# Substitutions in an antibody Fv against ferredoxin

The target is ferredoxin, a small iron-sulfur electron carrier: MGKYKLEHDRPNCIGCGACAAVCPEFWEMVEDGKSDIKGAPTRSDHWQEAEFDEKDFEGNKEAADACPVNVIHITNKETGEKVI

The starting antibody Fv is: VH: QVQLVQSGAEVKKPGASVKVSCKASGYTFTKEYMHWVRQAPGQGLEWMGTILVKVGLINYAQKFQGRVSMTRDTSTSTVYMELSSLRYEDTAVYYCARSRRLETGRRGSPRRMVIFYWGQGTLVTVSS VL: QSVLTQPASVSGSPGQSITISCTGTSSDVGNLDFLSWYQQHPGKAPKLMIYEATKLSSGVSSRFSGSKSGNTASLTISGLQAEDEADYYCFSIARNNRHVFGGGTKLTVL

Co-folded model of the target and the binder:
């Protein structure tokens, strides 16, 4: 169970590619021109969700910070804090 | 103090290329988008493209695809824009401009990248 | 046709309030969350006035304000002053990672 929840508002992704370029361990560009969180299940609202631990925080935070339309979100599951 | 200092004015003939430099100081060079924007005499602002400096990720405006090349040199904190096959209508002032994350007054709040810092502009004149 | 449409010019007298509009389509620019406004005096680089449609940039007079409704963003200048005479541009990130300026509006202070 990861310390952080990673969410992607994929319907609103504009396909800039920054997340995949900055954090290729977690993010990839796919055929419809948008990005996916690698291996993440898709929710009924078409968002994607995954978990990660502290060692991957910097990479995923950089991916979220680089998103020009702010569709990547990180929540600290232990504190409930919405990091981004 | 954030500064973007561009190379000097250029005069070029049709069919030539021009390469404009933009040297950045006063911030961490690698985390932000750097944009190029031009303005023909008496005309509006026209976005040409952007580079995410850390990874070299490029997004060119479709109008310039095939004629524009944007690069960076992290060792000198410099970005470059090269425009080839110059035409008379490419006469313009060319600006580099840097996005900045603006805090909304609370720590941990989402921050948006917005173009905030501008270079002084470089006049490129295409004439025979 | 332009993704972001602005009037070519507006004018006002000192002390008046004026509004400059910027209209896009929801399919191109969404709800204008990423819209910014820039002021440009002749011979100068643009200056950020408003970001995220409504937020005042640091160091900008509170006489400037931004709003949005539907597909239209508005820049309002109250207490119009001579130094407000300039060109004004809206800018947004549009669909498919396009970045676009409006055509610009020349503000004349009479």
């Amino acid at each position: 169970m990861g310390k952080y929840k990673l969410e992607h508002d994929r319907p609103n992704c504009i396909g800039c590619g920054a997340c995949a370029a900055v954090c290729p361990e977690f993010w990839e560009m796919v055929e419809d021109g948008k990005s996916d969180i690698k291996g993440a299940p898709t929710r009924s609202d078409h968002w994607q969700e995954a978990e990660f631990d502290e060692k991957d925080f910097e990479g995923n935070k950089e991916a979220a910070d680089a998103c020009p339309v702010n569709v990547i979100h990180i929540t600290n599951k232990e504190t409930g804090e919405k990091v981004i | 103090q954030v500064q973007l200092v561009q190379s000097g004015a250029e005069v070029k003939k049709p069919g030539a290329s021009v390469k404009v430099s933009c040297k950045a100081s006063g911030y961490t060079f690698t985390k932000e988008y750097m944009h190029w924007v031009r303005q023909a005499p008496g005309q509006g602002l026209e976005w040409m493209g952007t580079i995410l400096v850390k990874v070299g990720l490029i997004n060119y405006a479709q109008k310039f695809q095939g004629r524009v090349s944007m690069t960076r040199d992290t060792s000198t904190s410099t970005v470059y824009m090269e425009l080839s096959s110059l035409r008379y209508e490419d006469t313009a002032v060319y600006y580099c401009a840097r996005s900045r994350r603006l805090e909304t007054g609370r720590r941990g709040s989402p921050r948006r990248m917005v173009i905030f810092y501008w270079g002084q502009g470089t006049l490129v004149t295409v004439s025979s | 046709q332009s993704v972001l449409t602005q009037p070519a010019s507006v004018s006002g007298s000192p002390g008046q309030s004026i509004t400059i509009s910027c209209t896009g389509t929801s399919s191109d620019v969404g709800n204008l969350d990423f819209l910014s406004w820039y002021q440009q005096h002749p011979g100068k680089a643009p200056k950020l006035m408003i970001y995220e449609a409504t937020k005042l940039s640091s160091g900008v007079s509170s006489r400037f304000s931004g709003s949005k409704s539907g597909n239209t963003a508005s820049l309002t200048i109250s207490g119009l002053q001579a130094e407000d005479e300039a060109d004004y541009y809206c800018f947004s990130i549009a669909r498919n990672n396009r970045h676009v300026f409006g055509g610009g509006t020349k503000l004349t202070v009479l």

All structures and binding effects here are computed, and none has been measured. Numbering runs sequentially along each chain and follows no antibody scheme.

The site centres on two target loops, I14 to G17 and C67 to V71, and the helical residues beside them. From CDR-H2, heavy-chain L52, V55 and L57 cover target G17, A18 and V22, while heavy-chain K54 pairs with target E62. Heavy-chain Y33 hydrogen-bonds to the backbone of target A66, and CDR-H3 lies against target D65, A66 and N70. Light-chain F34 and N97 meet target V69 and C16, respectively. Each variant is made from, and compared with, the working design, meaning the best so far.

## Heavy-chain Y33M

Owing to heavy-chain Y33M, the modelled complex weakens. Methionine at this CDR-H1 position rests against target P68 but cannot replace the tyrosine's hydrogen bond to the target A66 backbone. The nonpolar contact apparently does not repay the loss of the ring and its donor, so tyrosine stays.

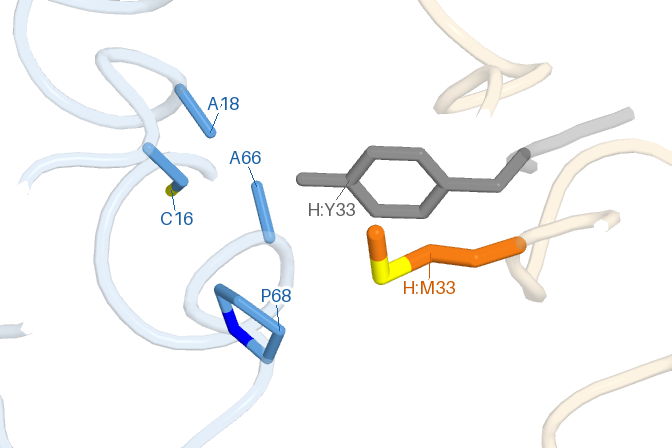
Heavy-chain Y33M beside target C16, A18, A66 and P68, with the old side chain gray, the new one orange and target residues blue. These views use one predicted model apiece and draw its polar contacts as dashes; some don't hold up in repeat predictions, and the text doesn't count them.

## Light-chain N97L

Against ferredoxin, light-chain N97L makes for a worse predicted binder. The CDR-L3 asparagine touches target C16, and leucine spreads further, onto target I14 and G15. Wider contact does not help, perhaps because the loop's polar backbone is a poor partner for a bulky hydrocarbon. The substitution is dropped.

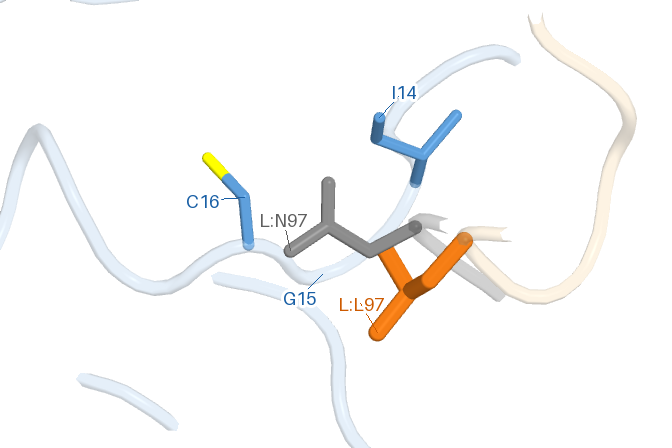
Light-chain N97L beside target I14, G15 and C16.

## Heavy-chain Y33S

Heavy-chain Y33S greatly weakens predicted binding and is discarded. Serine keeps a hydroxyl, but the bond to target A66 goes and no lasting contact replaces it. Methionine at least reaches the target and costs less, which suggests that size matters here.

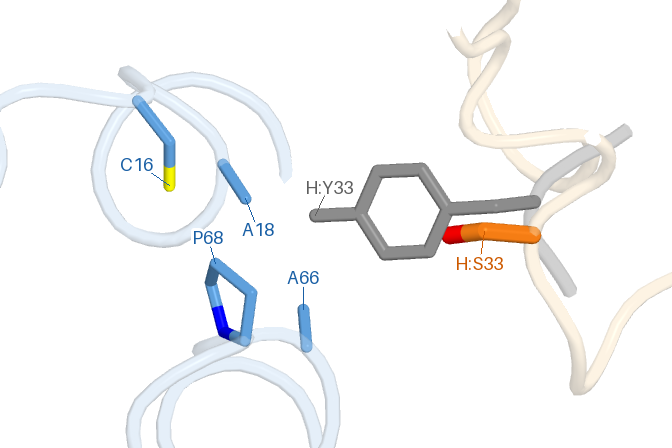
Heavy-chain Y33S with target C16, A18, A66 and P68.

## Heavy-chain L57S

With heavy-chain L57S, computed affinity is far lower than in the working design. The CDR-H2 leucine lies over target G17 and A18, small residues that let a nonpolar side chain come close. The serine variant cannot be placed reliably, so loss of that cover is only a likely explanation. Leucine stays.

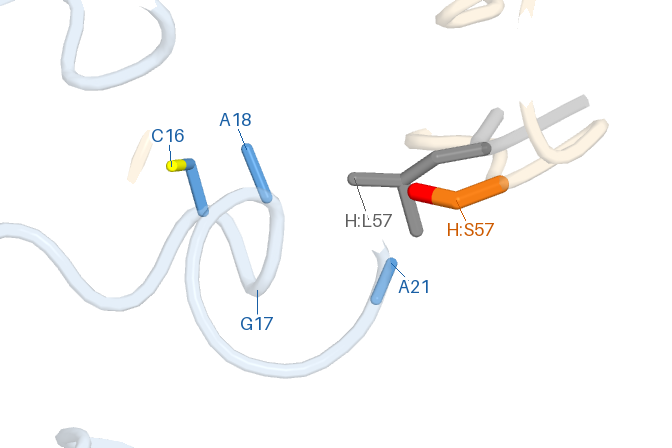
Heavy-chain L57S with target C16, G17, A18 and A21.

## Light-chain D28E

Where light-chain D28E is made, predicted affinity is essentially preserved. Neither acid makes a persistent target contact from this CDR-L1 position, and the charge is the same. Elsewhere heavy-chain P110 picks up target I84, without evident benefit. The substitution is not carried forward.

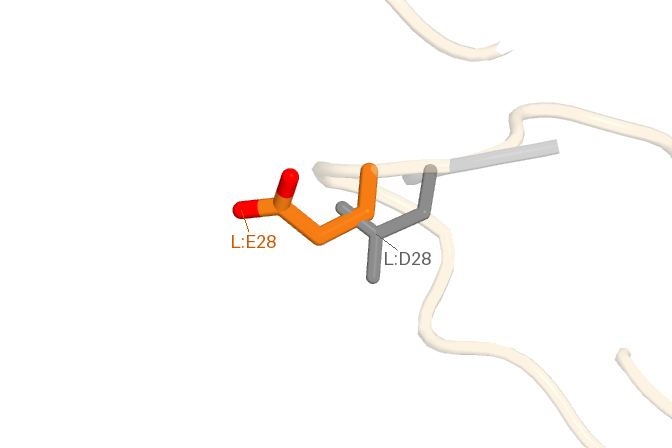
Light-chain D28E, with no target residue near enough to draw.

## Heavy-chain L52D/light-chain F34L

With heavy-chain L52D/light-chain F34L, the modelled complex weakens sharply. In the working design, the leucine sits on target A18 and the phenylalanine on target V69; the variant has no dependable pose. A carboxylate on a nonpolar patch of an acidic protein could be costly, as could removal of the ring. The two effects cannot be separated, and neither substitution is kept.

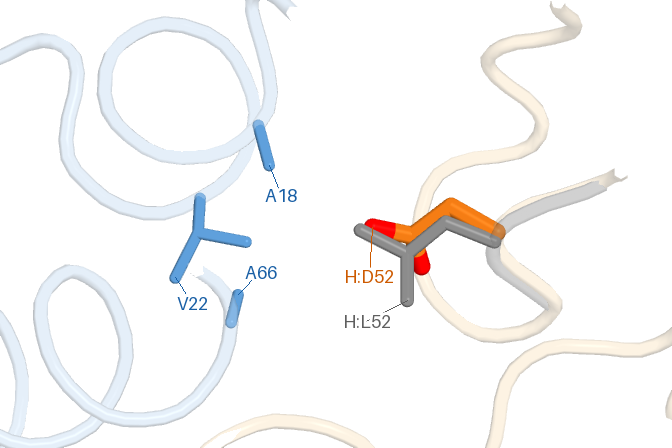
Heavy-chain L52D, laid onto the earlier design's pose, with target A18, V22 and A66.

## Heavy-chain Y33H/R101S

Heavy-chain Y33H/R101S is expected to make a worse binder. Histidine keeps the hydrogen bond to target A66, but serine in CDR-H3 gives up the arginine's contact with target D65. The pose shifts, and heavy-chain R106 meets target Y4 and F57. Keeping that backbone bond is evidently not enough, though the loss could come from the smaller ring, the missing arginine or both. The pair is set aside.

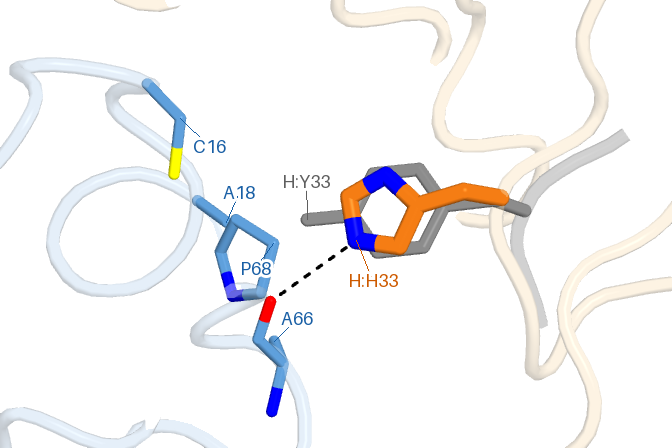
Heavy-chain Y33H with target C16, A18, A66 and P68.

## Heavy-chain K54N/light-chain F34Y

Heavy-chain K54N/light-chain F34Y has no clear effect on predicted binding. The asparagine only grazes target V22, and the lysine's salt bridge to target E62 is gone, but heavy-chain K31 takes over that partner and may compensate. Tyrosine rests on target V69 as phenylalanine does. The working design is unchanged.

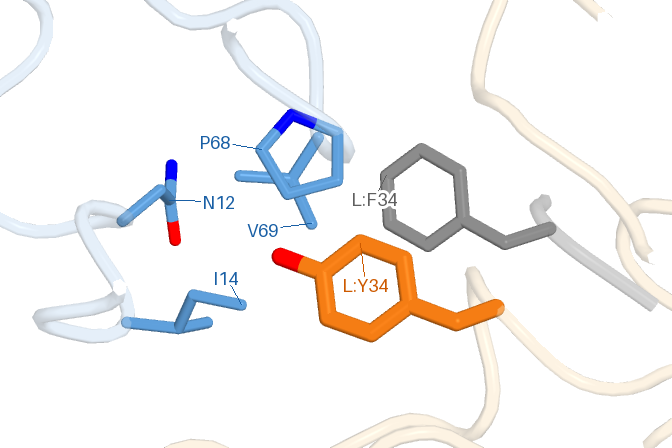
Light-chain F34Y with target N12, I14, P68 and V69.

## Heavy-chain R107S/light-chain N97G

Where heavy-chain R107S/light-chain N97G is made, computed affinity holds about level. Heavy-chain position 107 has no stable target contact either way. Glycine trades the asparagine's contact with target C16 for a faint brush along target I14 to C16.

New contacts may offset this: heavy-chain L57 reaches target A21, heavy-chain R101 forms a salt bridge with target D65, and light-chain I93 meets target V69. The pair is not adopted.

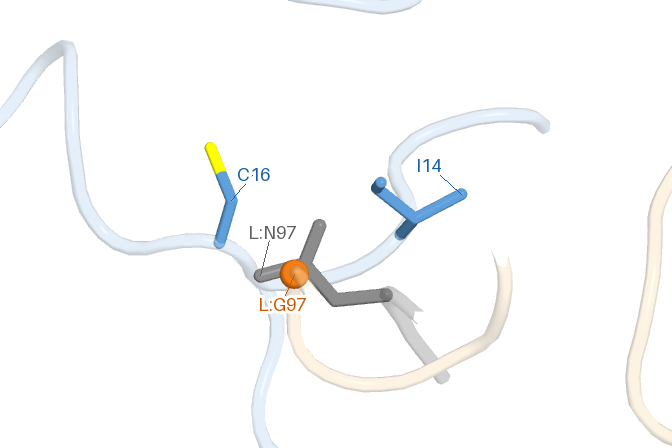
Light-chain N97G with target I14 and C16.

## Heavy-chain L57T/light-chain N97Q

For heavy-chain L57T/light-chain N97Q, predicted affinity falls far below that of the working design. No trustworthy pose shows what becomes of the leucine's contacts with target G17 and A18, or the asparagine's with target C16. The result resembles heavy-chain L57S, making the short, polar threonine the natural suspect, although glutamine may contribute. Both are dropped.

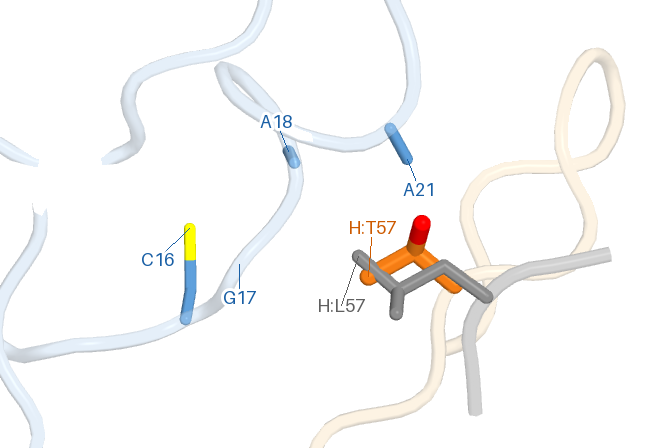
Heavy-chain L57T with target C16, G17, A18 and A21.

## Heavy-chain Y33W

Owing to heavy-chain Y33W, the modelled complex strengthens. Tryptophan retains the hydrogen bond to the target A66 backbone and adds packing against target C16. The indole offers an NH donor on a broad aromatic face, a combination that plausibly sets it above tyrosine and that methionine, serine and the smaller histidine cannot match. This variant becomes the working design.

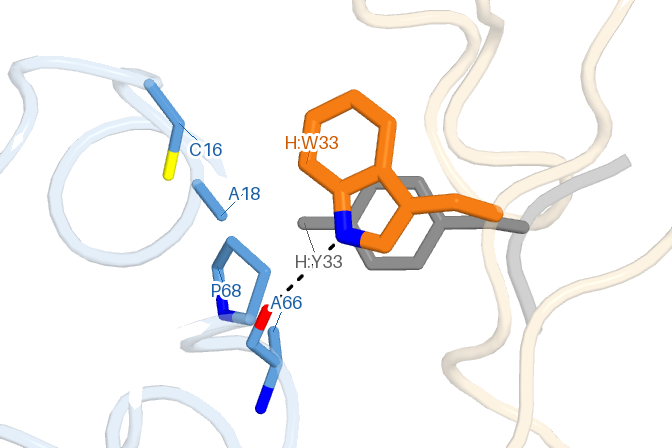
Heavy-chain Y33W with target C16, A18, A66 and P68.

## Heavy-chain M113R/light-chain R95T

Against the target, heavy-chain M113R/light-chain R95T makes for much the same predicted binder. In CDR-H3, arginine exchanges methionine's packing on target A66 for a hydrogen bond to the target D65 backbone. Both residues lie against target P68 and bond to it backbone to backbone, which may explain the tolerance. The light-chain threonine loses only a glancing contact with target C13 and I14. Neither substitution is retained.

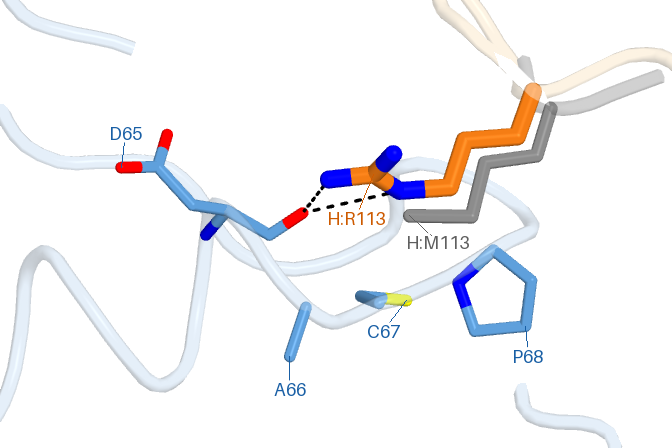
Heavy-chain M113R with target D65, A66, C67 and P68.

## Heavy-chain R107S/R112P

Heavy-chain R107S/R112P improves predicted binding. Local contacts hardly explain it: position 107 still has no settled partner, and proline sits on target V69 as arginine does. The difference appears at heavy-chain R106, which gains a salt bridge to target E7, packing on target H73 and a hydrogen bond to the target I74 backbone.

Proline may restrain CDR-H3 in a shape that presents this arginine. Heavy-chain R107S also appears in an earlier neutral pair, but neither substitution is tested alone, so they share the credit. Both enter the working design.

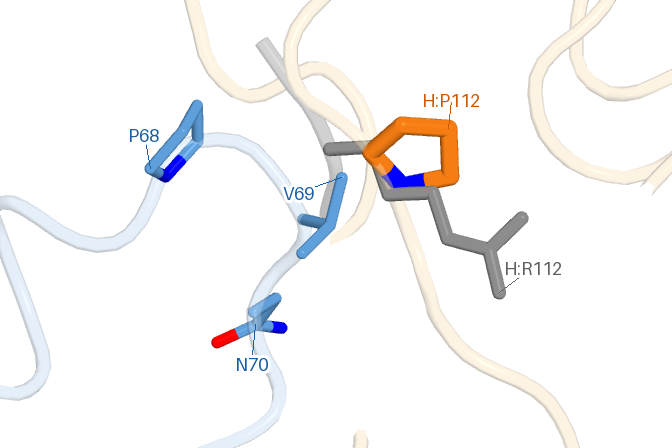
Heavy-chain R112P with target P68, V69 and N70.

## Heavy-chain L57Q

With heavy-chain L57Q, computed affinity is far lower than in the working design. Glutamine still touches target G17 and adds a hydrogen bond to the target C16 backbone, but it leaves target A18. Heavy-chain R106 also loses target E7, H73 and I74. New contacts from heavy-chain N59, P110 and R111, to target C16, I84 and N70 respectively, do not compensate.

Together with serine and threonine, this suggests that the position needs nonpolar bulk, which a longer polar side chain does not supply. Leucine stays.

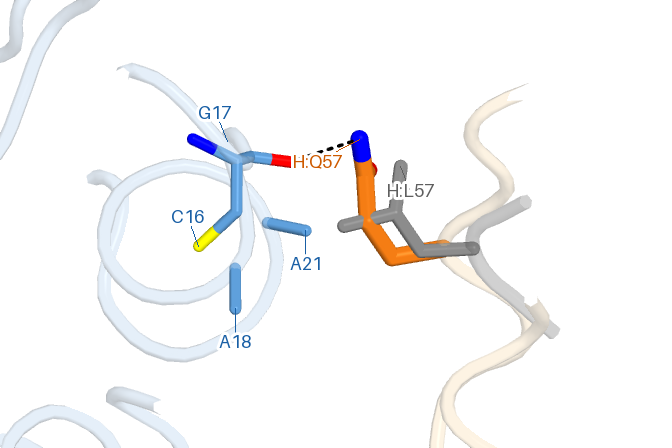
Heavy-chain L57Q with target C16, G17, A18 and A21.

## Heavy-chain I58T/G108R

Where heavy-chain I58T/G108R is made, predicted affinity climbs. Neither residue at heavy-chain position 58 engages the target steadily, nor does the glycine. The new CDR-H3 arginine forms a salt bridge with target E7 and lies against target W47, despite the like charge of target R43 nearby. Heavy-chain R106 moves from target E7, H73 and I74 to hydrogen-bond with the backbone of target K82 and V83, packing on the latter.

The loop's wider grip is a plausible cause, although an indirect effect of the threonine cannot be excluded. Both substitutions are kept.

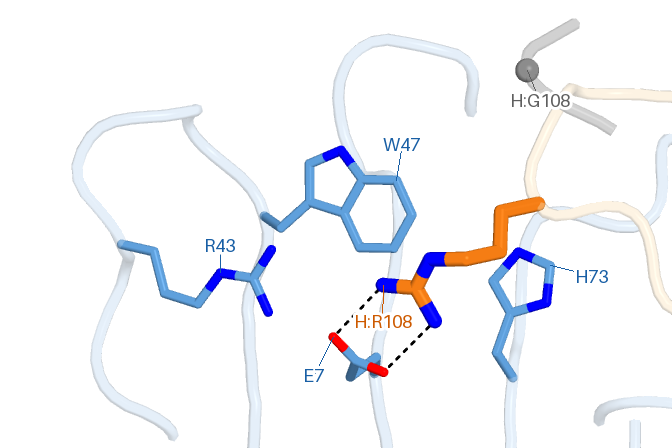
Heavy-chain G108R, with the old binder laid onto the new pose, beside target E7, R43, W47 and H73.

## The final design and what this target wants

The best design carries heavy-chain Y33W/I58T/R107S/G108R/R112P. Its interface is modelled with confidence, and it is predicted to bind far better than the start.

Its sequence is: VH: QVQLVQSGAEVKKPGASVKVSCKASGYTFTKEWMHWVRQAPGQGLEWMGTILVKVGLTNYAQKFQGRVSMTRDTSTSTVYMELSSLRYEDTAVYYCARSRRLETGRSRSPRPMVIFYWGQGTLVTVSS VL: QSVLTQPASVSGSPGQSITISCTGTSSDVGNLDFLSWYQQHPGKAPKLMIYEATKLSSGVSSRFSGSKSGNTASLTISGLQAEDEADYYCFSIARNNRHVFGGGTKLTVL

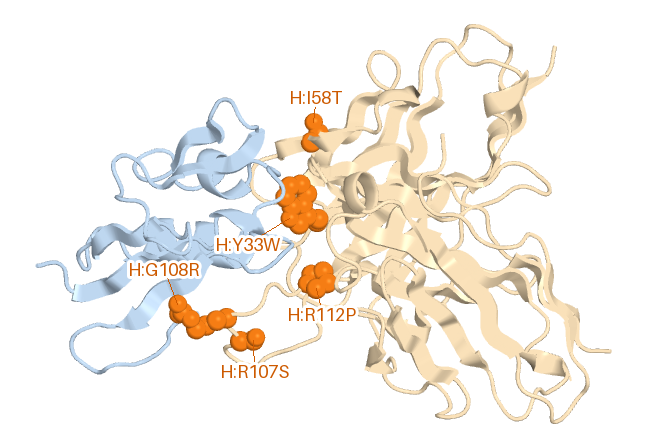
The whole final complex, with the target pale blue, the binder pale orange and side chains that differ from the start as orange spheres.

The predictions favor a large aromatic hydrogen-bond donor at heavy-chain position 33, with tryptophan the best tried, and nonpolar cover of target G17 and A18 by heavy-chain L57. Heavy-chain L52 and V55 extend that patch, and an aromatic ring at light-chain position 34 sits on target V69, though none of these is tested alone. Light-chain position 97 does better with asparagine than with leucine.

Around this core, they favor a CDR-H3 that bonds backbone to backbone with target P68 and V69 and sends arginines outward: heavy-chain R101 to the backbone of target D65 and C67, heavy-chain R106 to the target's C-terminal residues, and heavy-chain R108 to target E7 and W47. Heavy-chain positions 54 and 113 appear more tolerant.

The predictions argue against polar replacements for heavy-chain L57, smaller or nonaromatic residues at heavy-chain position 33 and, less certainly, an acid at heavy-chain position 52. An added contact does not by itself bring better predicted binding, especially when it displaces nonpolar packing in the core.